Minibinder variants against a Symploca pentapeptide repeat protein

The target is a pentapeptide repeat-containing protein from an unclassified Symploca, possibly a single domain of it. The site is made of loops and short helices, where nonpolar side chains lie among polar groups, charges and backbone. The chemical problem is to cover such a mixed surface well enough to exclude water, without leaving a buried polar group unpartnered. Every structure here is computed, and every binding outcome is inferred from those structures, with nothing measured.

Target sequence: MKLAILQSARLCDAQLQGADIRQADLSGASLLDTNLEGAFIHLADFRKAHHLKQEQIISAHGLARLPDYLNTQ

Starting binder, a helical minibinder of 79 residues: SPHYVSPLAILQIMLYLLRISGAPPSKELLKQAGKLARALLKGDDETAKKIMKKYYGIKDEKLQEDIIKNTKEFLKAIQ

Computed backbone of the complex, before any changes:
Amino acid sequence: MKLAILQSARLCDAQLQGADIRQADLSGASLLDTNLEGAFIHLADFRKAHHLKQEQIISAHGLARLPDYLNTQ
Amino acid sequence: SPHYVSPLAILQIMLYLLRISGAPPSKELLKQAGKLARALLKGDDETAKKIMKKYYGIKDEKLQEDIIKNTKEFLKAIQ
Repeated sequence: MKLAILQSARLCDAQLQGADIRQADLSGASLLDTNLEGAFIHLADFRKAHHLKQEQIISAHGLARLPDYLNTQ
Repeated sequence: SPHYVSPLAILQIMLYLLRISGAPPSKELLKQAGKLARALLKGDDETAKKIMKKYYGIKDEKLQEDIIKNTKEFLKAIQ
């Protein structure tokens, strides 16, 4: 399943290992403890996502648009 | 700065290149990822190719061109 529309999705504790979310819109999504290991995240838009951590992005593949609160870490 | 690239974006670019090259991370490779990103913002693809070849061991020109395309798309998207 292509996961292109994930606006405001409740993804807390979700298991998205290896998932293809390239170009997905994650505005308003909650990503607390979401497992993104090996996920394909190229051009996914996390800019307005909540609770994203750098470790989740490091574990994934691709170049994603990231929220400002990660840039101040 | 007209060619500012955030530290997190530079880290993402280095990790992308490391997964392709198989190289271990290092402070030098992080520095070179920053230089590569700034070169691509200026349209200087040749400097980006030299960095990929010299520091990351990425020598295949078709692969280099694909990396440049993907990285430019990313850099444009975060501006």

The starting design is the current lead at the outset, and the prediction cannot place it on the target with confidence. Each variant is made from the current lead and compared with it. Mutations always refer to the binder.

Variant 1. S6Y/L11P/F74E probably impairs binding. Neither the lead nor the variant has a dependable position on the target, so there are no contacts to compare. On general grounds, a proline could disrupt helix 1, and glutamate replaces a large nonpolar ring with a charge in helix 4. The effect of the loop tyrosine cannot be separated from these.

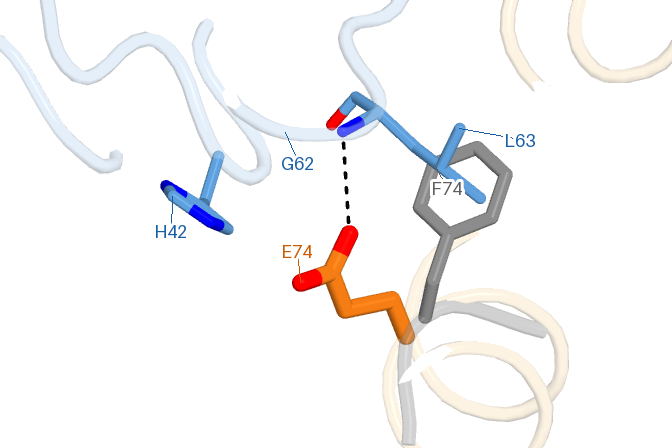
F74E near target His42, Gly62 and Leu63, with the old binder laid onto the new pose; close-ups show the old side chain in gray, the new one in orange and target residues in blue. Throughout, dashed lines are the polar contacts of just the one model drawn; a bond that most other predictions lack is treated as absent in the text.

Variant 2. Introducing Q12R/T71V into the binder lowers its predicted affinity for the target. Helix 1 gains a long, positively charged side chain, and helix 4 trades a hydroxyl for a methyl group. The placement stays uncertain, so contacts offer no explanation.

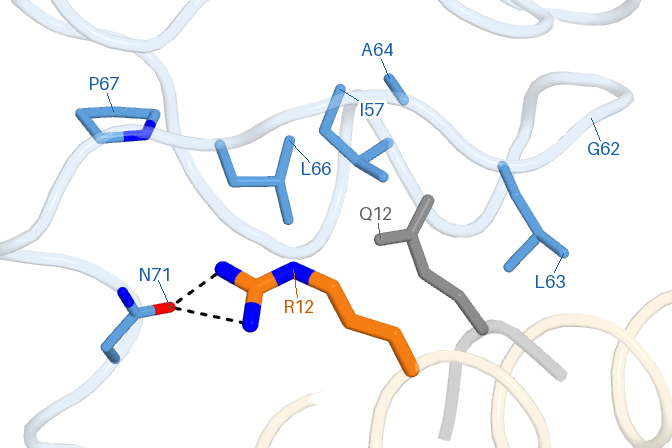
Q12R with target Ile57, Leu63, Ala64 and Leu66 among the residues drawn.

Variant 3. With N70S/A77H, the modelled association with the target seems to deteriorate. Both mutations lie in helix 4, one shortening a polar side chain and the other replacing a methyl group with an imidazole ring. No reliable interface emerges to show which matters.

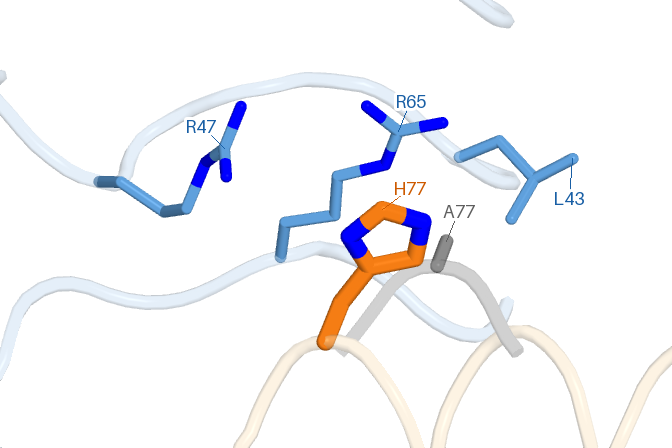
A77H with target Leu43, Arg47 and Arg65.

Variant 4. For L11V/Y16T/E73D, the predicted result is a loss in binding relative to the current lead. All three side chains get smaller, and the binder still finds no settled position. Valine and threonine branch at the beta carbon and generally suit helices less well than the residues they replace, which may be a cost to helix 1.

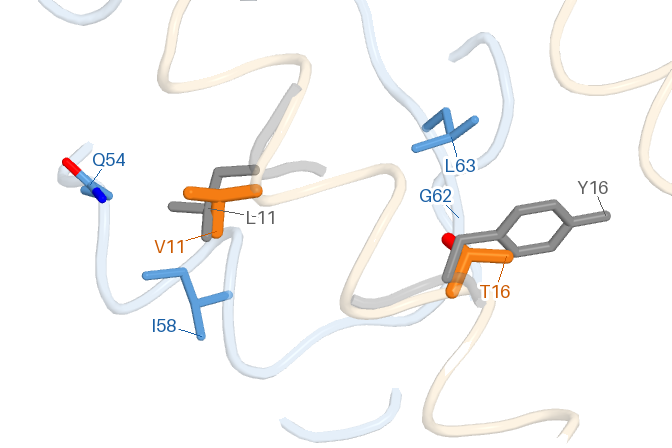
Y16T and L11V with target Gln54, Ile58, Gly62 and Leu63.

Variant 5. I13M/E73Q is expected to leave the strength of the complex about unchanged. Position 13 in helix 1 stays nonpolar, while position 73 in helix 4 loses its charge but keeps its length. Parity between two designs that cannot be docked reliably says little about either position. Neither mutation is kept.

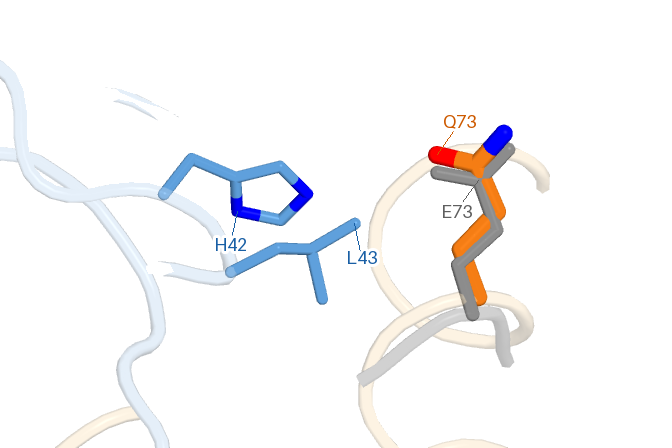
E73Q with target His42 and Leu43.

Variant 6. The E73D/F74K variant is predicted to bind less strongly. It shortens an acid in helix 4 and turns the neighboring aromatic residue into a cation. This is another loss involving a charge at position 74, though without a trustworthy complex the cause remains open.

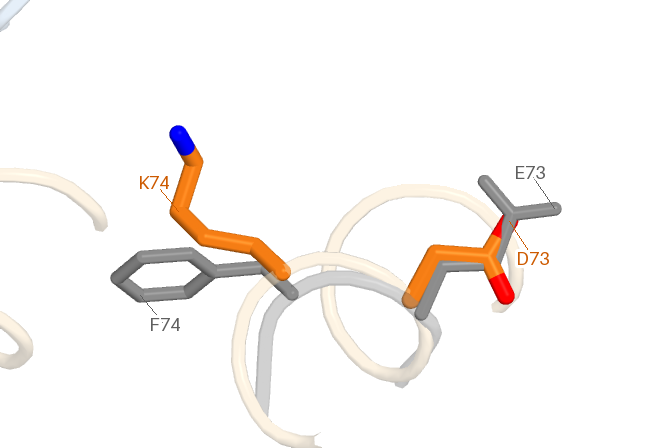
F74K and E73D, with the old binder laid onto the new pose and no target residue close enough to be drawn.

Variant 7. S6W/F74A probably impairs binding in the model. A bulky ring enters the loop before helix 1, while helix 4 loses one, and the binding mode remains unresolved. Every variant so far that removes the ring at position 74 fares worse, but each also carries other mutations.

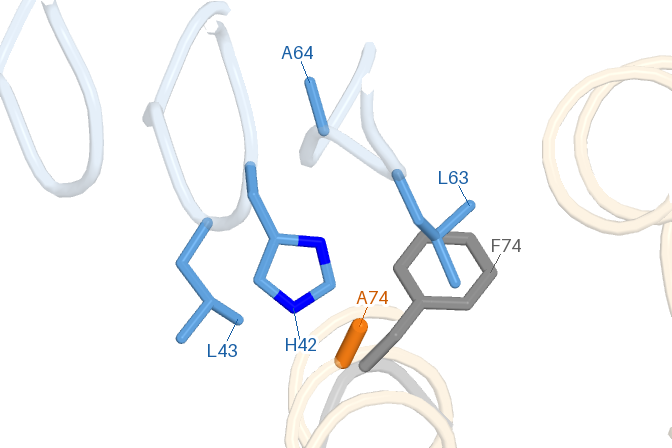
F74A with target His42, Leu43, Leu63 and Ala64.

Variant 8. Introducing I13K/A77I lowers the computed affinity. Lysine puts a charge at a nonpolar position in helix 1, and isoleucine adds branched bulk to helix 4. Either could disturb the binder's own packing, but the prediction is too uncertain to assign contacts.

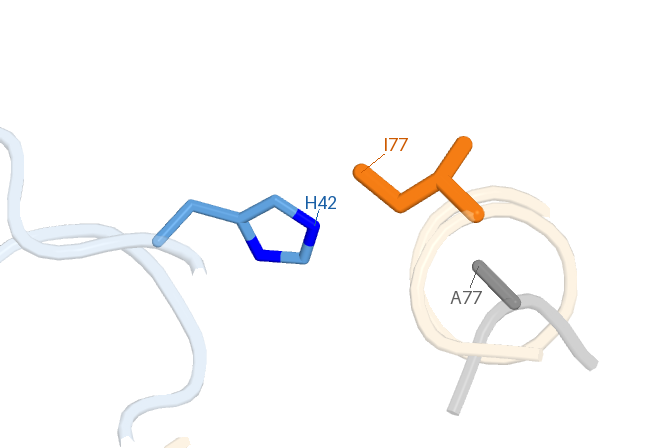
A77I near target His42, with the old binder laid onto the new pose.

Variant 9. With L8A/Q12L/A77E, the predicted association seems to deteriorate. Helix 1 loses a leucine at position 8 and gains one a turn later, while helix 4 acquires an acid. A nonpolar residue at position 12 is not enough, in this company, to settle the binder on the target. The starting design remains the current lead.

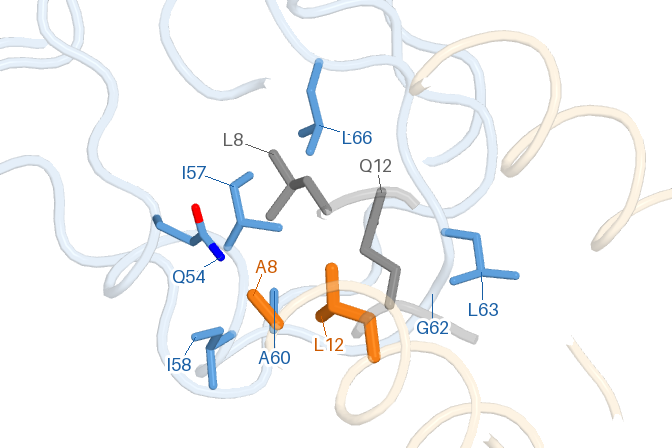
Q12L and L8A with target Gln54, Ile57, Leu63 and Leu66 among the residues drawn.

Variant 10. For Q12M/I78E, the predicted result is a large gain in binding over the current lead. A well-defined complex now appears. In helix 1, binder Met12 nestles against target Ile57, Leu63, Ala64 and Leu66, a nonpolar patch that plausibly suits a flexible thioether better than glutamine's amide. Near the end of helix 4, binder Glu78 forms a salt bridge with target Arg65, which isoleucine could not do. The two helices thus seem to gain complementary anchors, although the credit cannot be divided between them. Both mutations are carried forward in the new lead.

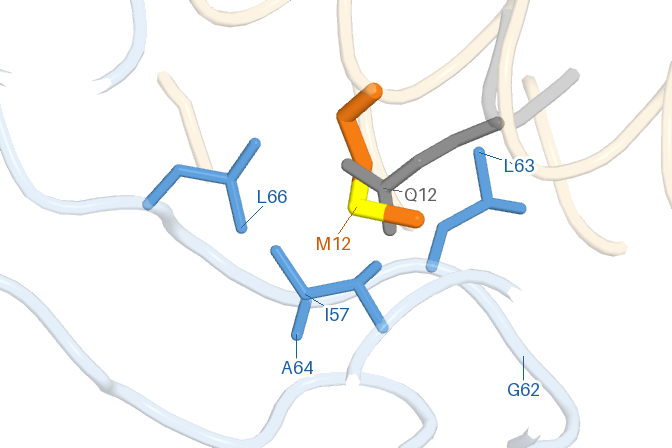
Q12M with target Ile57, Gly62, Leu63, Ala64 and Leu66.

Variant 11. Y16L/N70S is expected to weaken the complex greatly. In the lead, binder Tyr16 in helix 1 lies against target Gly62 and Leu63, and binder Asn70 in helix 4 rests on target His42. The variant loses its defined placement altogether. A flat ring can cover the backbone exposed at a glycine in a way that leucine may not, and serine may be too short to reach the histidine. Either change could be responsible.

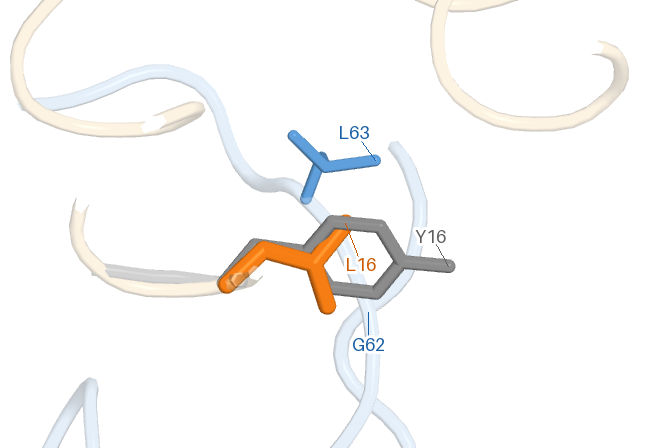
Y16L with target Gly62 and Leu63, the variant laid onto the earlier design's pose.

Variant 12. The N70E/T71I/F74Y variant is predicted to bind less strongly. All three mutations sit in helix 4. Binder Glu70 keeps the contact with target His42 and adds Leu63, and Ile71 leans on that same leucine, which Thr71 only grazes. However, binder Tyr74 touches only Leu63, whereas Phe74 also covers target Ala64 and Arg65. On helix 1, binder Leu8 loses target Leu70. Extra contact around one leucine may come at the price of a poorer fit elsewhere.

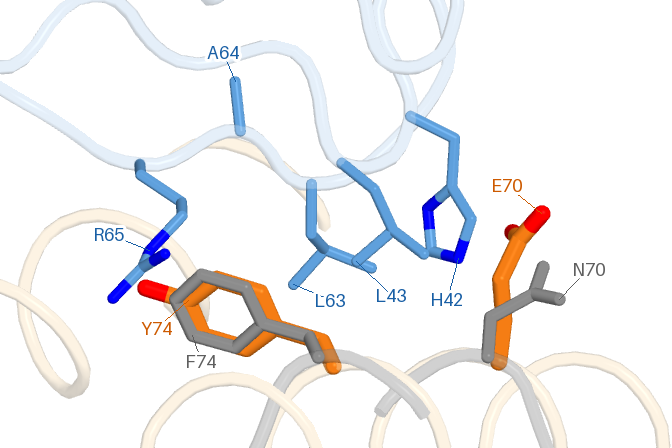
F74Y and N70E with target His42, Leu43, Leu63, Ala64 and Arg65.

Variant 13. L11M/L15S/E78M probably impairs binding severely, according to the prediction. In the lead, binder Leu11 meets target Gln54, Leu66 and Leu70, while binder Leu15 meets Gln54 and Ile57. Serine removes most of the nonpolar surface at position 15, and methionine at 78 cannot form the salt bridge to target Arg65. The variant no longer docks convincingly, perhaps because both helices lose support at once. Met11 cannot be judged separately.

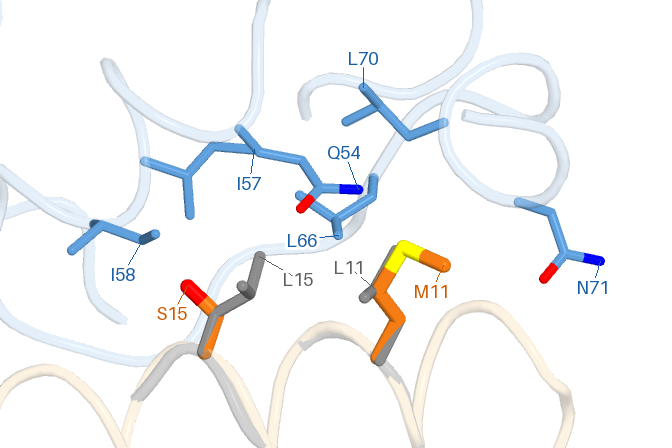
L15S and L11M with target Gln54, Ile57, Leu66 and Leu70 among the residues drawn, the variant laid onto the earlier design's pose.

Variant 14. Introducing N70E/T71I sharply lowers the predicted affinity. Binder Glu70 still touches target His42, and Ile71 makes fuller contact with target Leu63 than threonine does, so the contacts do not explain the drop. The comparison with variant 12 is more informative, since the two differ only by F74Y and the one with tyrosine loses less. That suggests the N70E/T71I pair causes the damage and Tyr74 softens it, at least in this background.

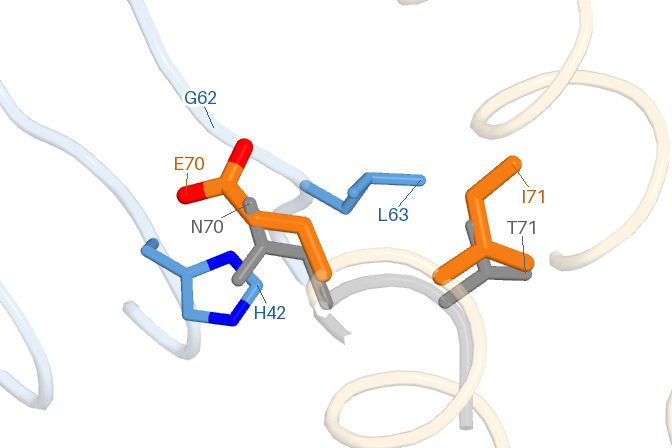
N70E and T71I with target His42, Gly62 and Leu63.

Variant 15. With E73R/E78K, the modelled association seems to deteriorate drastically. In the lead, binder Glu73 hydrogen bonds to target His42 and binder Glu78 pairs with target Arg65. Reversing both charges leaves no dependable complex. The likely reading is that this part of the target favors acidic partners on helix 4: lysine would repel Arg65, and an arginine side chain cannot accept a hydrogen bond from histidine.

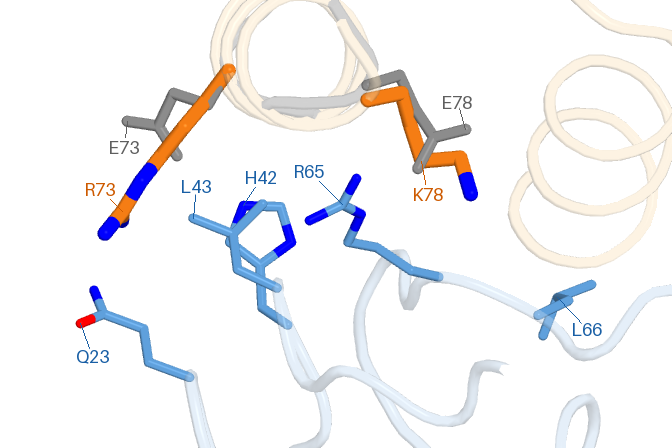
E73R and E78K with target His42, Leu43 and Arg65 among the residues drawn, the variant laid onto the earlier design's pose.

Variant 16. For L11I/M12I, the computed result is a large loss in binding relative to the current lead. Binder Ile11 touches target Asn71 in place of Gln54, Leu66 and Leu70. Binder Ile12 retains target Leu63 and Leu66 but gives up Ile57 and Ala64. Nearby, binder Leu8 loses target Pro67, Asp68 and Leu70. Both new residues are nonpolar, so shape is the likelier problem: adjacent beta-branched side chains carry their bulk close to the helix and may keep it from seating properly.

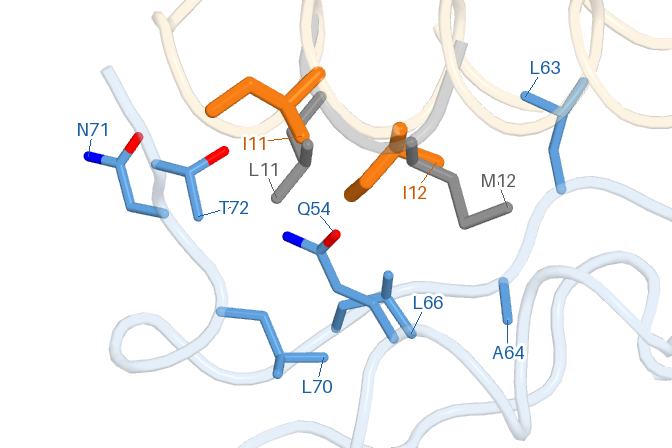
M12I and L11I with target Gln54, Leu63, Ala64, Leu66, Leu70 and Asn71 among the residues drawn.

Variant 17. L8Y/E73V/A77L is expected to weaken the complex greatly. In the lead, binder Leu8 fits against target Leu66, Pro67, Asp68, Leu70 and Asn71, where tyrosine may be too large. Valine at 73 cannot keep the hydrogen bond to target His42. Binder Ala77 makes a backbone hydrogen bond to target Arg65, a close approach that leucine might obstruct. The variant has no reliable placement, so these possibilities cannot be told apart.

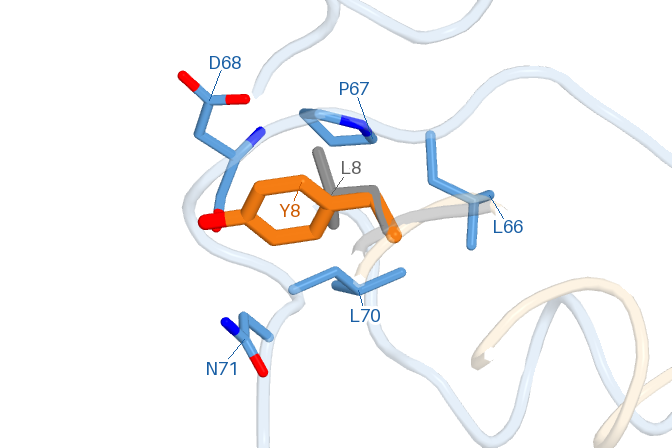
L8Y with target Leu66, Pro67, Asp68, Leu70 and Asn71.

Variant 18. The L8T/K50E/F74Y variant is predicted to bind much more strongly. Binder Thr8 keeps the contact with target Leu66 and gives up Pro67 and Leu70, but now hydrogen bonds to Asp68 and Asn71. Its methyl and hydroxyl groups seem well matched to this partly polar edge of the site. Binder Leu11 also gains contact with target Asn71. Binder Tyr74 covers target Leu63, Ala64 and Arg65, as phenylalanine does. Position 50, in helix 3, has no consistent target contact as either lysine or glutamate, so any effect there is presumably indirect. The new hydrogen bonds are an attractive explanation, but no variant isolates L8T, and variants 12 and 14 suggest Tyr74 may contribute. All three mutations are carried forward.

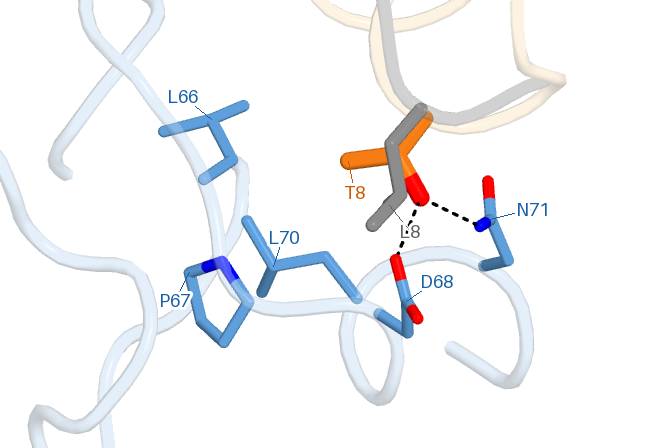
L8T with target Leu66, Pro67, Asp68, Leu70 and Asn71.

Variant 18 is the best design overall. It differs from the start by L8T/Q12M/K50E/F74Y/I78E, has a confidently modelled interface and is predicted to bind far better.

Final sequence: SPHYVSPTAILMIMLYLLRISGAPPSKELLKQAGKLARALLKGDDETAKEIMKKYYGIKDEKLQEDIIKNTKEYLKAEQ

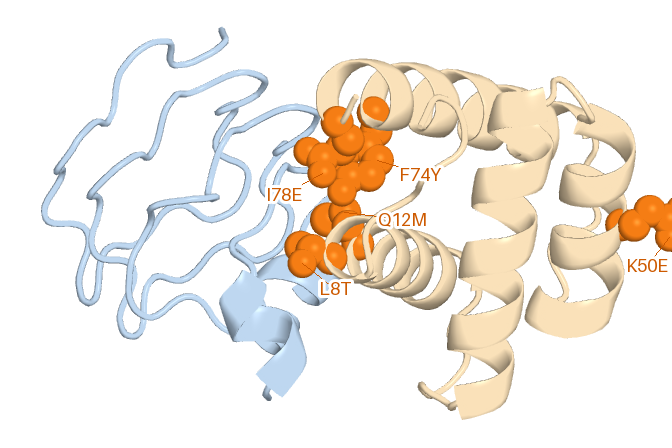
The whole final complex, with the target in pale blue, the binder in pale orange and side chains that differ from the start as orange spheres.

The predictions favor a binder that meets this target with two helices. Helix 1 supplies most of the nonpolar contact. A long, flexible Met12 reaches target Ile57, Leu63, Ala64 and Leu66, supported by binder Leu11 and Leu15 around target Gln54. Binder Ile13 and the ring of Tyr16 cover target Leu63, and Leu18 meets target Ile58. Polar groups secure both ends: a small hydroxyl-bearing Thr8 pairs with target Asp68 and Asn71, while binder Arg19 hydrogen bonds to target His61 and the backbone of Ser59 and Ala60. Positions 18 and 19 are never varied, so their value rests on the modelled contacts alone.

On helix 4, the predictions favor an aromatic ring at position 74 over target Leu63, Ala64 and Arg65, with acids at 73 for His42 and at 78 for Arg65. They also support keeping binder Asn70 beside target His42, along with Thr71 and a small Ala77.

The changes they disfavor are positive charges at 73 and 78, paired isoleucines at 11 and 12, smaller side chains at 15 or 16, added bulk at 8 or 77, and the N70E/T71I combination. These warnings come from mutations made together, so each applies most firmly to the combination tried.